Side-chain swaps in a minibinder against a ubiquitin-like-conjugating enzyme

The target is a ubiquitin-like-conjugating enzyme from Clavispora lusitaniae.

Target sequence: MRKEDFNQTLPALHRRILLHLTSPEPFEILHNYVKSSANGDMYNMVQFQNGEDIIDISIVYHEIFEMPVLYFKVNGSLDYPGPYGDLEIHPLLDVPYLMCHPCESESFLANISDKKTLYYLTGWFGIHLQLLFPDLQLRVPSSEDDDD

Starting binder sequence: SYLLIFKRLIRLVQQGYMLELVKQFAKGMLEKYSKKKPEAFKKFAEEAKKEAKEGKKEVKERKGFDPNDPIDKEILEIIEDLKELLEKLEKELQ

The predicted pose of the binder on its target:
């Protein structure tokens, strides 16, 4: 995914998350934003309650892998028992986060067409969400082309 | 664990989530895993085929399942295609 396409598309994914992220547990969006750095680098933040957990997620572009990367915390902690969180510094907030490991995703998604950049970004998010938080689901509208 | 990833991908397919994208992701994962760690893949593939079989059964047992619905048909086809890919990759390793 090109950086320019990520920067243009992230606000649309962010709105989908706010509107369509669901859980079988009690669920509430607590805080959210989309921001641009001085260099025009886009990123988001979504903090939500899922049952007894408070989850922070942030989506950032990785220039070397040319793809999005998901950063997260659970209950303000970096102690995550799941298999897919690595301790990293958030590149725009400059504080520690857990990073969902990106390198296998890059190769598995390499053949997806860039024609539907929101399609790619939504699919990438849903897969990583399922890996980290299996009870969460992002509802997507019909798979028809006009869902942008 | 690749088996955990595969279980999660089957769940996404069962939910009708981004079906073509999830299918391509699953295919890419299976092909890469079979080449990089062929011995581990053989053991993984036995369990992954069980997951695919159970995944199809779960879809068919849903209250809202409709065998004539195009989306339900596509879900079952993708799970079967992934099972067939597992069998193909196992055969290539023998």
């Amino acid at each position: 995914m090109r950086k320019e396409d990520f920067n243009q598309t992230l606000p649309a994914l962010h709105r989908r998350i706010l509107l369509h992220l669901t859980s079988p547990e009690p669920f509430e969006i607590l805080h959210n934003y989309v921001k641009s750095s001085a260099n025009g680098d886009m990123y988001n933040m979504v903090q939500f309650q899922n049952g007894e957990d408070i989850i922070d997620i942030s989506i950032v572009y990785h220039e070397i892998f040319e793809m999005p990367v998901l950063y997260f915390k659970v209950n303000g902690s970096l102690d995550y028992p799941g298999p897919y969180g690595d301790l990293e510094i958030h590149p725009l907030l400059d504080v520690p986060y857990l990073m969902c490991h990106p390198c296998e995703s890059e190769s598995f998604l390499a053949n997806i067409s860039d024609k539907k950049t929101l399609y790619y970004l939504t699919g990438w998010f849903g897969i990583h969400l399922q890996l980290l938080f299996p009870d969460l689901q992002l509802r997507v509208p019909s798979s028809e082309d006009d869902d942008d | 664990s690749y088996l955990l990833i595969f279980k999660r991908l089957i769940r996404l397919v069962q939910q009708g989530y981004m079906l073509e994208l999830v299918k391509q992701f699953a295919k890419g994962m299976l092909e890469k895993y079979s080449k990089k760690k062929p011995e581990a893949f053989k053991k993984f593939a036995e369990e992954a085929k069980k997951e695919a079989k159970e995944g199809k059964k779960e879809v068919k047992e849903r209250k809202g399942f409709d065998p004539n619905d195009p989306i339900d048909k596509e879900i079952l086809e993708i799970i079967e295609d992934l099972k067939e890919l597992l069998e193909k990759l196992e055969k290539e390793l023998q």

Every complex of target and binder described here is a computed model, and every binding outcome is a prediction rather than a measurement.

1. L21F. Leu21, in the binder's second helix, lies against target Ile112, Tyr119 and Gly123, and its backbone hydrogen-bonds to Tyr119. The variant is predicted to bind far more tightly than the start and becomes the running best. Phe21 keeps those contacts and also reaches target Leu109, Tyr120, Trp124 and Ile127. The ring probably fills a hydrophobic pocket that leucine leaves partly empty.

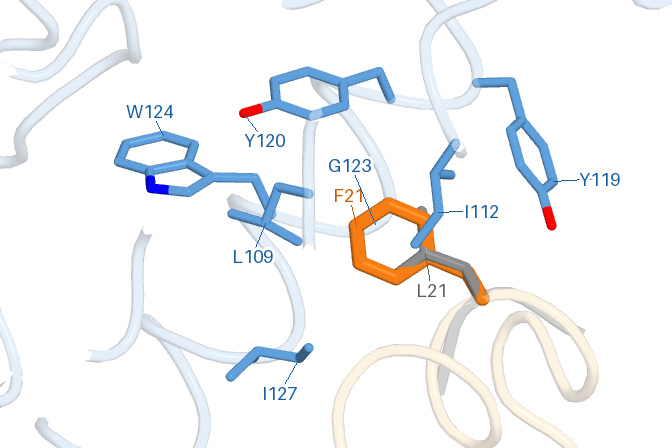
The L21F swap, with the old side chain in gray, the new one in orange, and target Leu109, Ile112, Tyr119, Tyr120, Gly123, Trp124 and Ile127 in blue. Only one of the repeated predictions is pictured each time, with dashes for its possible hydrogen bonds; only those that persist from model to model count as bonds in the text.

2. R8Y. In the binder's first helix, Arg8 rests against target Gln130, Leu131 and Pro134 and hydrogen-bonds to the Gln130 backbone. The swap is predicted to be damaging and is dropped. Tyr8 touches the same residues without the hydrogen bond, which suggests that a rigid ring suits this spot less well than arginine's long, flexible chain and polar tip.

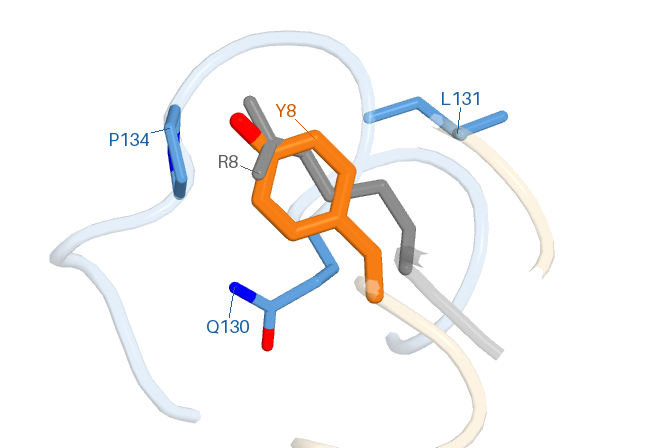
R8Y beside target Gln130, Leu131 and Pro134.

3. E20M. Glu20, in the binder's second helix, only grazes target Tyr119. Predicted binding is essentially unchanged, so the running best keeps glutamate. Met20 makes equally little contact, and the position seems too peripheral for the loss of a charge to matter.

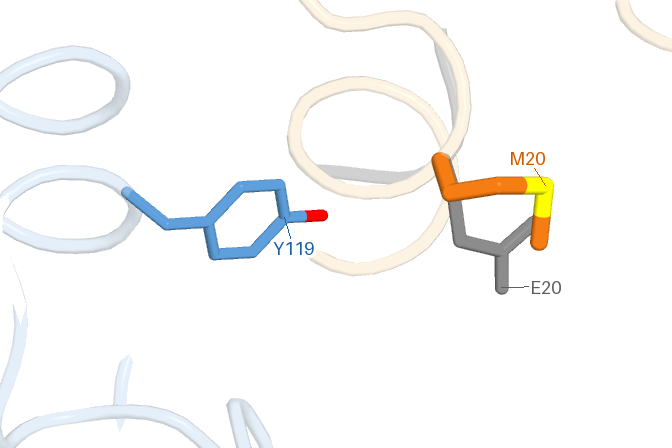
E20M shown with target Tyr119.

4. F25W. Phe25, also in the binder's second helix, sits against target Phe108, Leu109 and Ile127. Tryptophan is predicted to be tolerated, but brings no clear gain and is not kept. Trp25 leaves Phe108 and adds target Cys103, Ser105, Trp124 and His128, while binder Phe21 and Gln24 lose touch with target Ile112. The gains of the larger ring may be offset by these losses.

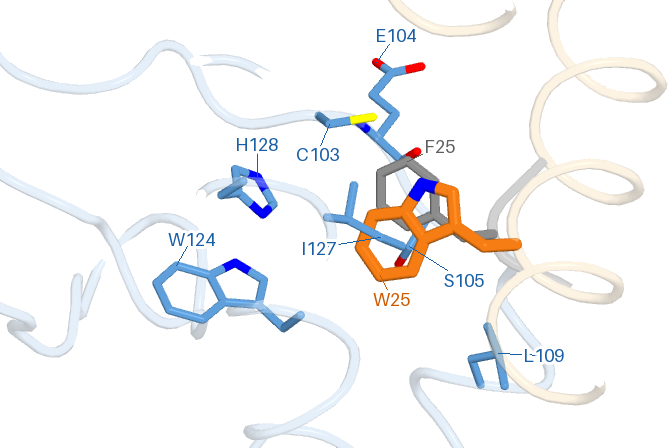
F25W among target residues including Cys103, Ser105, Leu109, Trp124, Ile127 and His128.

5. M18Q. Met18, in the loop between the binder's first two helices, contacts target Tyr119, Thr122 and Gly123. This design is predicted to bind far more weakly, and methionine stays. Gln18 has the same neighbors, so the likely cause is chemical: a polar amide replaces a greasy thioether where water is partly excluded. A hydrogen bond from binder Tyr2 to target Glu104 also disappears.

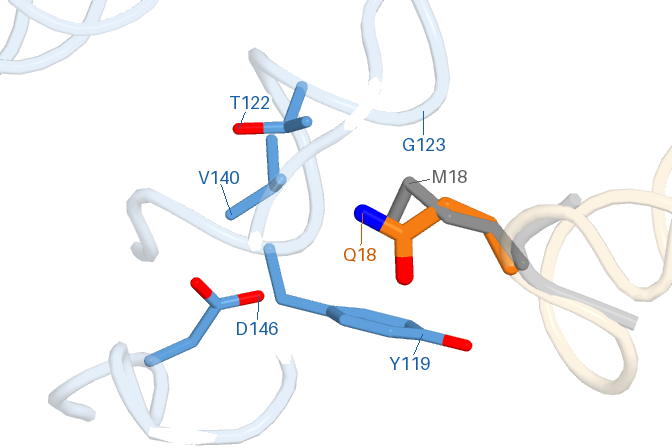
M18Q with target Tyr119, Thr122, Gly123, Val140 and Asp146.

6. K32H. Farther along the binder's second helix, Lys32 touches target Ser107. The swap is predicted to be advantageous and joins the running best. His32 retains Ser107, adds contact with target Glu104 and Phe108, and hydrogen-bonds to Glu104. A compact ring that can both pack and hydrogen-bond plausibly suits this mixed aromatic and polar surface.

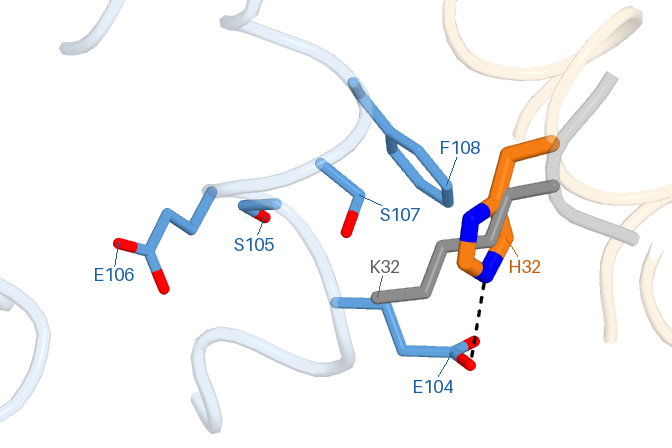
K32H alongside target Glu104, Ser105, Glu106, Ser107 and Phe108.

7. Y2L/K36Q. Binder Tyr2, in the first helix, hydrogen-bonds to target Glu104 and leans on Phe108, while binder Lys36, in the second, forms a salt bridge with the same glutamate. Together the swaps are predicted to be damaging, and neither is kept. Leu2 and Gln36 both lack lasting contact with the target. Depriving Glu104 of these partners probably explains the decline, though the cost cannot be divided between the swaps.

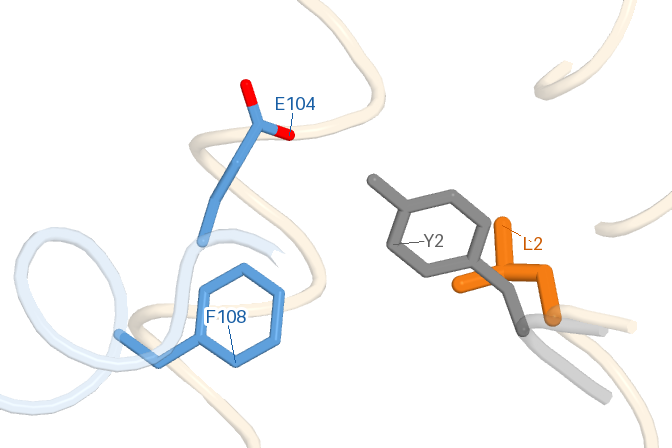
Y2L near target Glu104 and Phe108.

8. L9R. Leu9, in the binder's first helix, meets target Ile127. With arginine here, the binder is predicted to bind far more weakly, and the running best stands. The model cannot place Arg9 reliably, so its contacts offer no explanation. A reasonable inference is that a long, charged side chain is a poor partner for nonpolar Ile127.

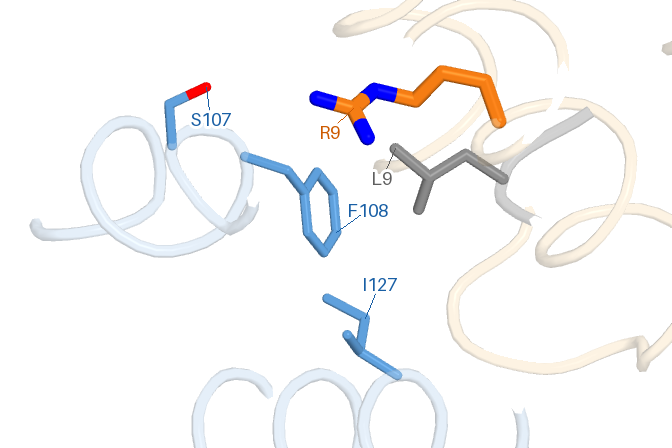
L9R with target Ser107, Phe108 and Ile127.

9. R8K. In the running best, binder Arg8 lies along target Gln130, Leu131 and Pro134. The lysine variant is predicted to bind more weakly and is set aside. Lys8 no longer reaches Pro134, and nearby binder Arg11 loses its contacts with target Gln130, Pro134 and Asp135. Positive charge alone appears insufficient. Since tyrosine also falls short, arginine's reach and flat guanidinium group may be what counts.

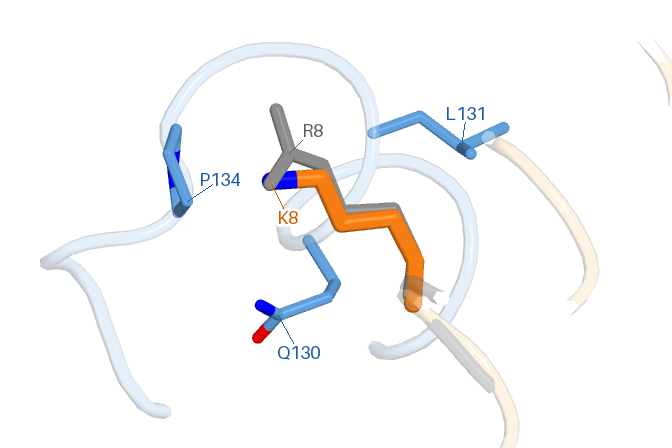
R8K next to target Gln130, Leu131 and Pro134.

10. F25L. Binder Phe25 covers target Phe108, Leu109 and Ile127. This swap is predicted to be severely damaging, so phenylalanine remains. Leu25 touches the same residues, but other contacts slip, including binder Ile5 with target Leu131 and binder Gln24 with target Ile112. Given that tryptophan is tolerated, the site probably needs the bulk and broad face of an aromatic ring.

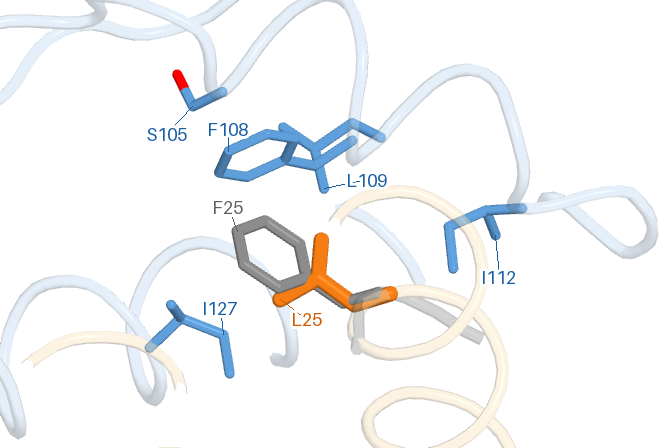
F25L amid target Ser105, Phe108, Leu109, Ile112 and Ile127.

11. L12I. Leu12, in the binder's first helix, contacts target Ile127 and Gln130. The variant is predicted to bind more tightly and becomes the running best. Ile12 has the same partners, so its own contacts do not explain the gain. Elsewhere, binder Gln15 gains a hydrogen bond to target Gln130, binder Val22 and Phe25 reach target Ile127 and His128 respectively, and binder Arg11 loses contacts. Branching closer to the backbone may subtly reseat the helices.

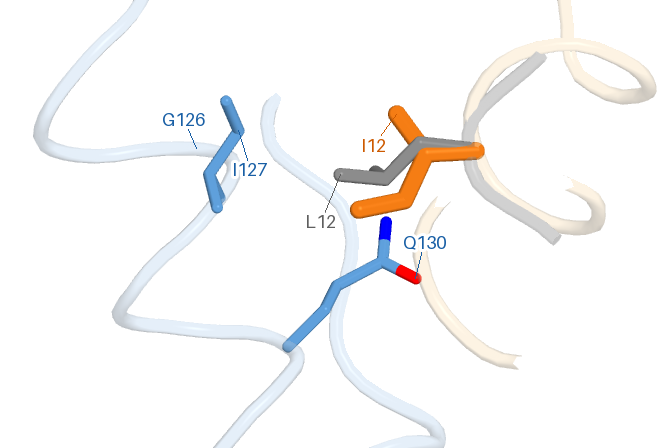
L12I with target Gly126, Ile127 and Gln130.

12. Y17I/G28A. Tyr17, in the binder's loop, hydrogen-bonds to the backbone of target Thr122 and lies against Gly126, Leu138 and Val140. Binder Gly28, in the second helix, merely brushes target Phe108 and Asn111. The pair is predicted to be damaging and is discarded. Ile17 shifts to target Gln137 and Arg139 without the hydrogen bond, while Ala28 presses against Phe108. Losing the tyrosine anchor is a plausible cause, but neither swap is tested alone.

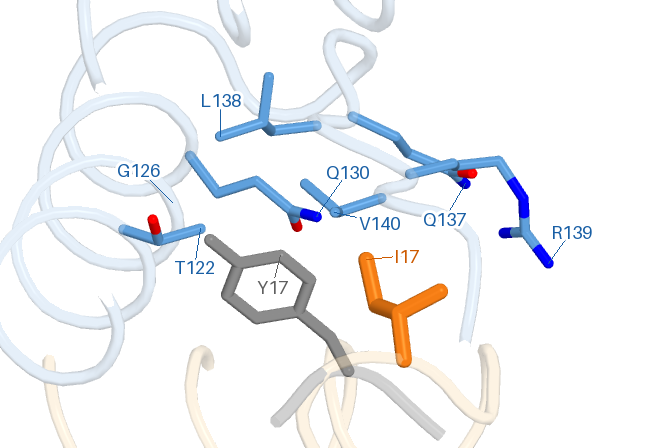
Y17I with target residues including Thr122, Gly126, Gln137, Leu138, Arg139 and Val140.

13. V22T. Val22, in the binder's second helix, touches target Ile127. Threonine is predicted to be tolerated, with about the same binding, and the running best is unchanged. Thr22 still meets Ile127, probably because it closely matches valine in size and branching.

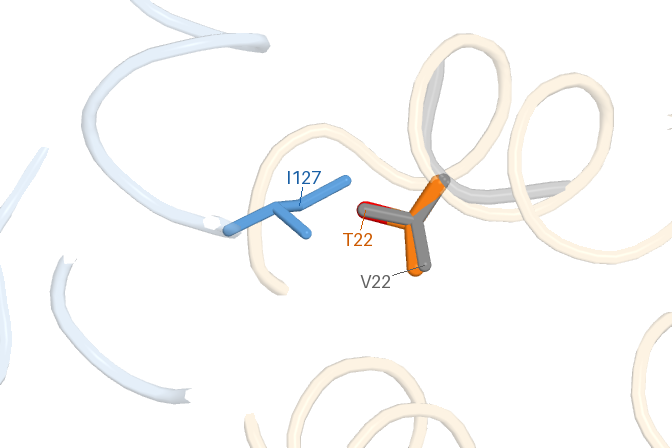
V22T beside target Ile127.

14. M18E. Binder Met18 rests on target Tyr119, Thr122 and Gly123. The glutamate variant is predicted to bind far more weakly and is rejected. Glu18 makes no persistent contact, and binder Leu9 and Ile12 come away from target Ile127. Together with the glutamine result, this suggests that the patch needs a nonpolar partner and that similar length is not enough.

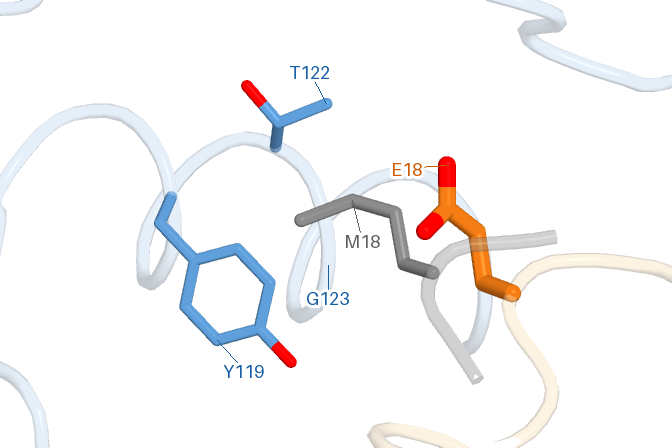
M18E near target Tyr119, Thr122 and Gly123.

15. L9Q. Binder Leu9 sits against target Ile127. Glutamine is predicted to be highly damaging, and leucine is retained. The placement of Gln9 is too uncertain to interpret. Because a neutral amide fares badly just as arginine does, the shared problem is probably the loss of hydrophobic packing.

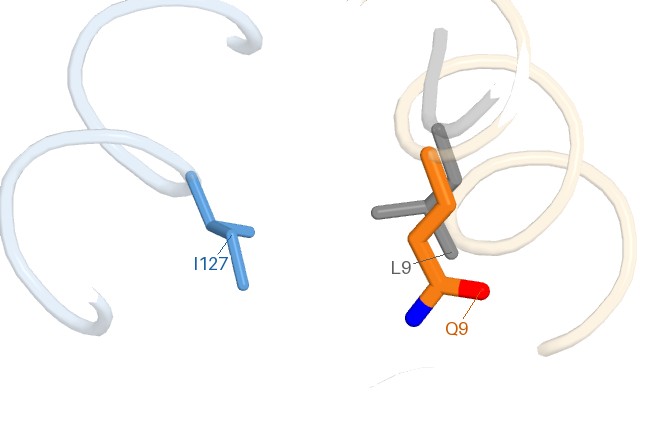
L9Q shown with target Ile127.

16. F21Y. Binder Phe21 is surrounded by target Leu109, Ile112, Tyr119, Tyr120, Gly123, Trp124 and Ile127. Adding a hydroxyl gives a design predicted to bind far more weakly, so Phe21 stays. No dependable arrangement emerges for Tyr21. The pocket may lack either the room or a hydrogen-bond partner for a polar group at the ring's tip.

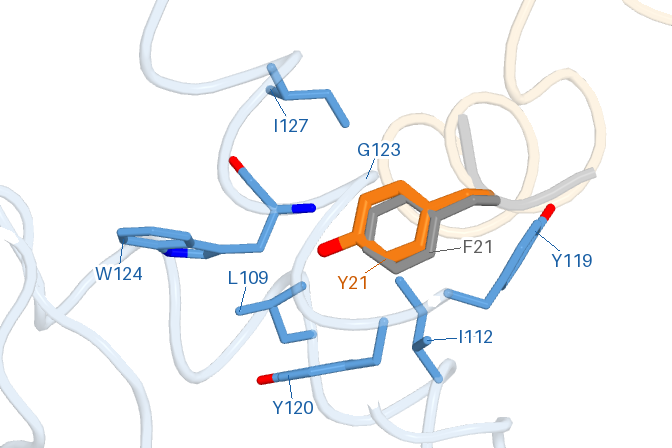
F21Y among target Leu109, Ile112, Tyr119, Tyr120, Gly123, Trp124 and Ile127.

17. L4Y/V22T. Leu4, in the binder's first helix, has only glancing contact with target Tyr84, and binder Val22 touches target Ile127. The combination is predicted to be advantageous, and both swaps are carried forward. Tyr4 settles against target Tyr84 and Leu131 and hydrogen-bonds to the Leu131 backbone, while Thr22 only skims Ile127. Since V22T alone makes little difference in trial 13, the gain probably comes from the tyrosine's ring and hydroxyl, although the swaps could act together.

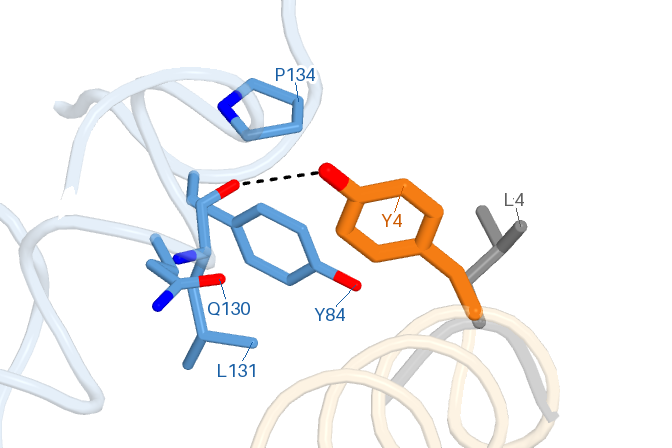
L4Y with target Tyr84, Gln130, Leu131 and Pro134.

The best design overall carries L4Y/L12I/L21F/V22T/K32H. It is predicted to bind far more tightly than the start, and its interface is modeled with confidence.

Final binder sequence: SYLYIFKRLIRIVQQGYMLEFTKQFAKGMLEHYSKKKPEAFKKFAEEAKKEAKEGKKEVKERKGFDPNDPIDKEILEIIEDLKELLEKLEKELQ

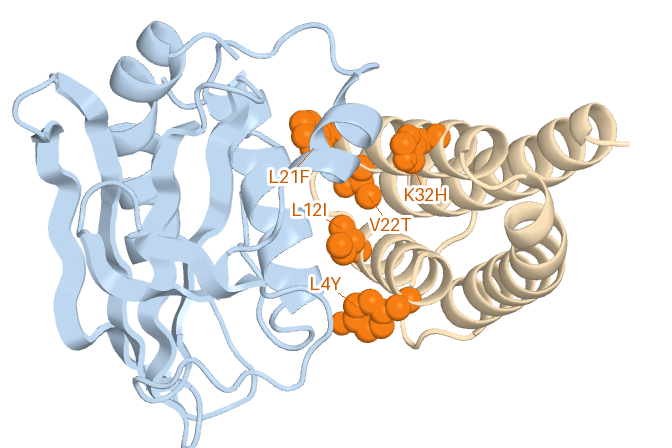
The whole final complex, with the target in pale blue, the binder in pale orange, and side chains that differ from the start as orange spheres.

Against this target, the predictions favor a hydrophobic center built on binder Phe21, in the pocket around target Gly123 and Trp124, and an aromatic ring at binder position 25, over target Leu109 and Ile127. Beside these, they favor nonpolar binder side chains: Met18 against target Tyr119 and Thr122, and Leu9 and Ile12 against target Ile127.

Around that center, the models prefer side chains that combine packing with polar groups. On the binder these are Tyr4 and Arg8 near target Leu131, and His32 near target Ser107 and Phe108. Paired swaps suggest, less firmly, keeping binder Tyr17 for the target's Thr122 backbone and binder Tyr2 and Lys36 for target Glu104. Binder position 20 tolerates methionine, and position 22 threonine. The predictions argue against polar or charged residues at binder positions 9 and 18, a ring hydroxyl at 21, shrinking 21 or 25 to leucine, and lysine or tyrosine at 8.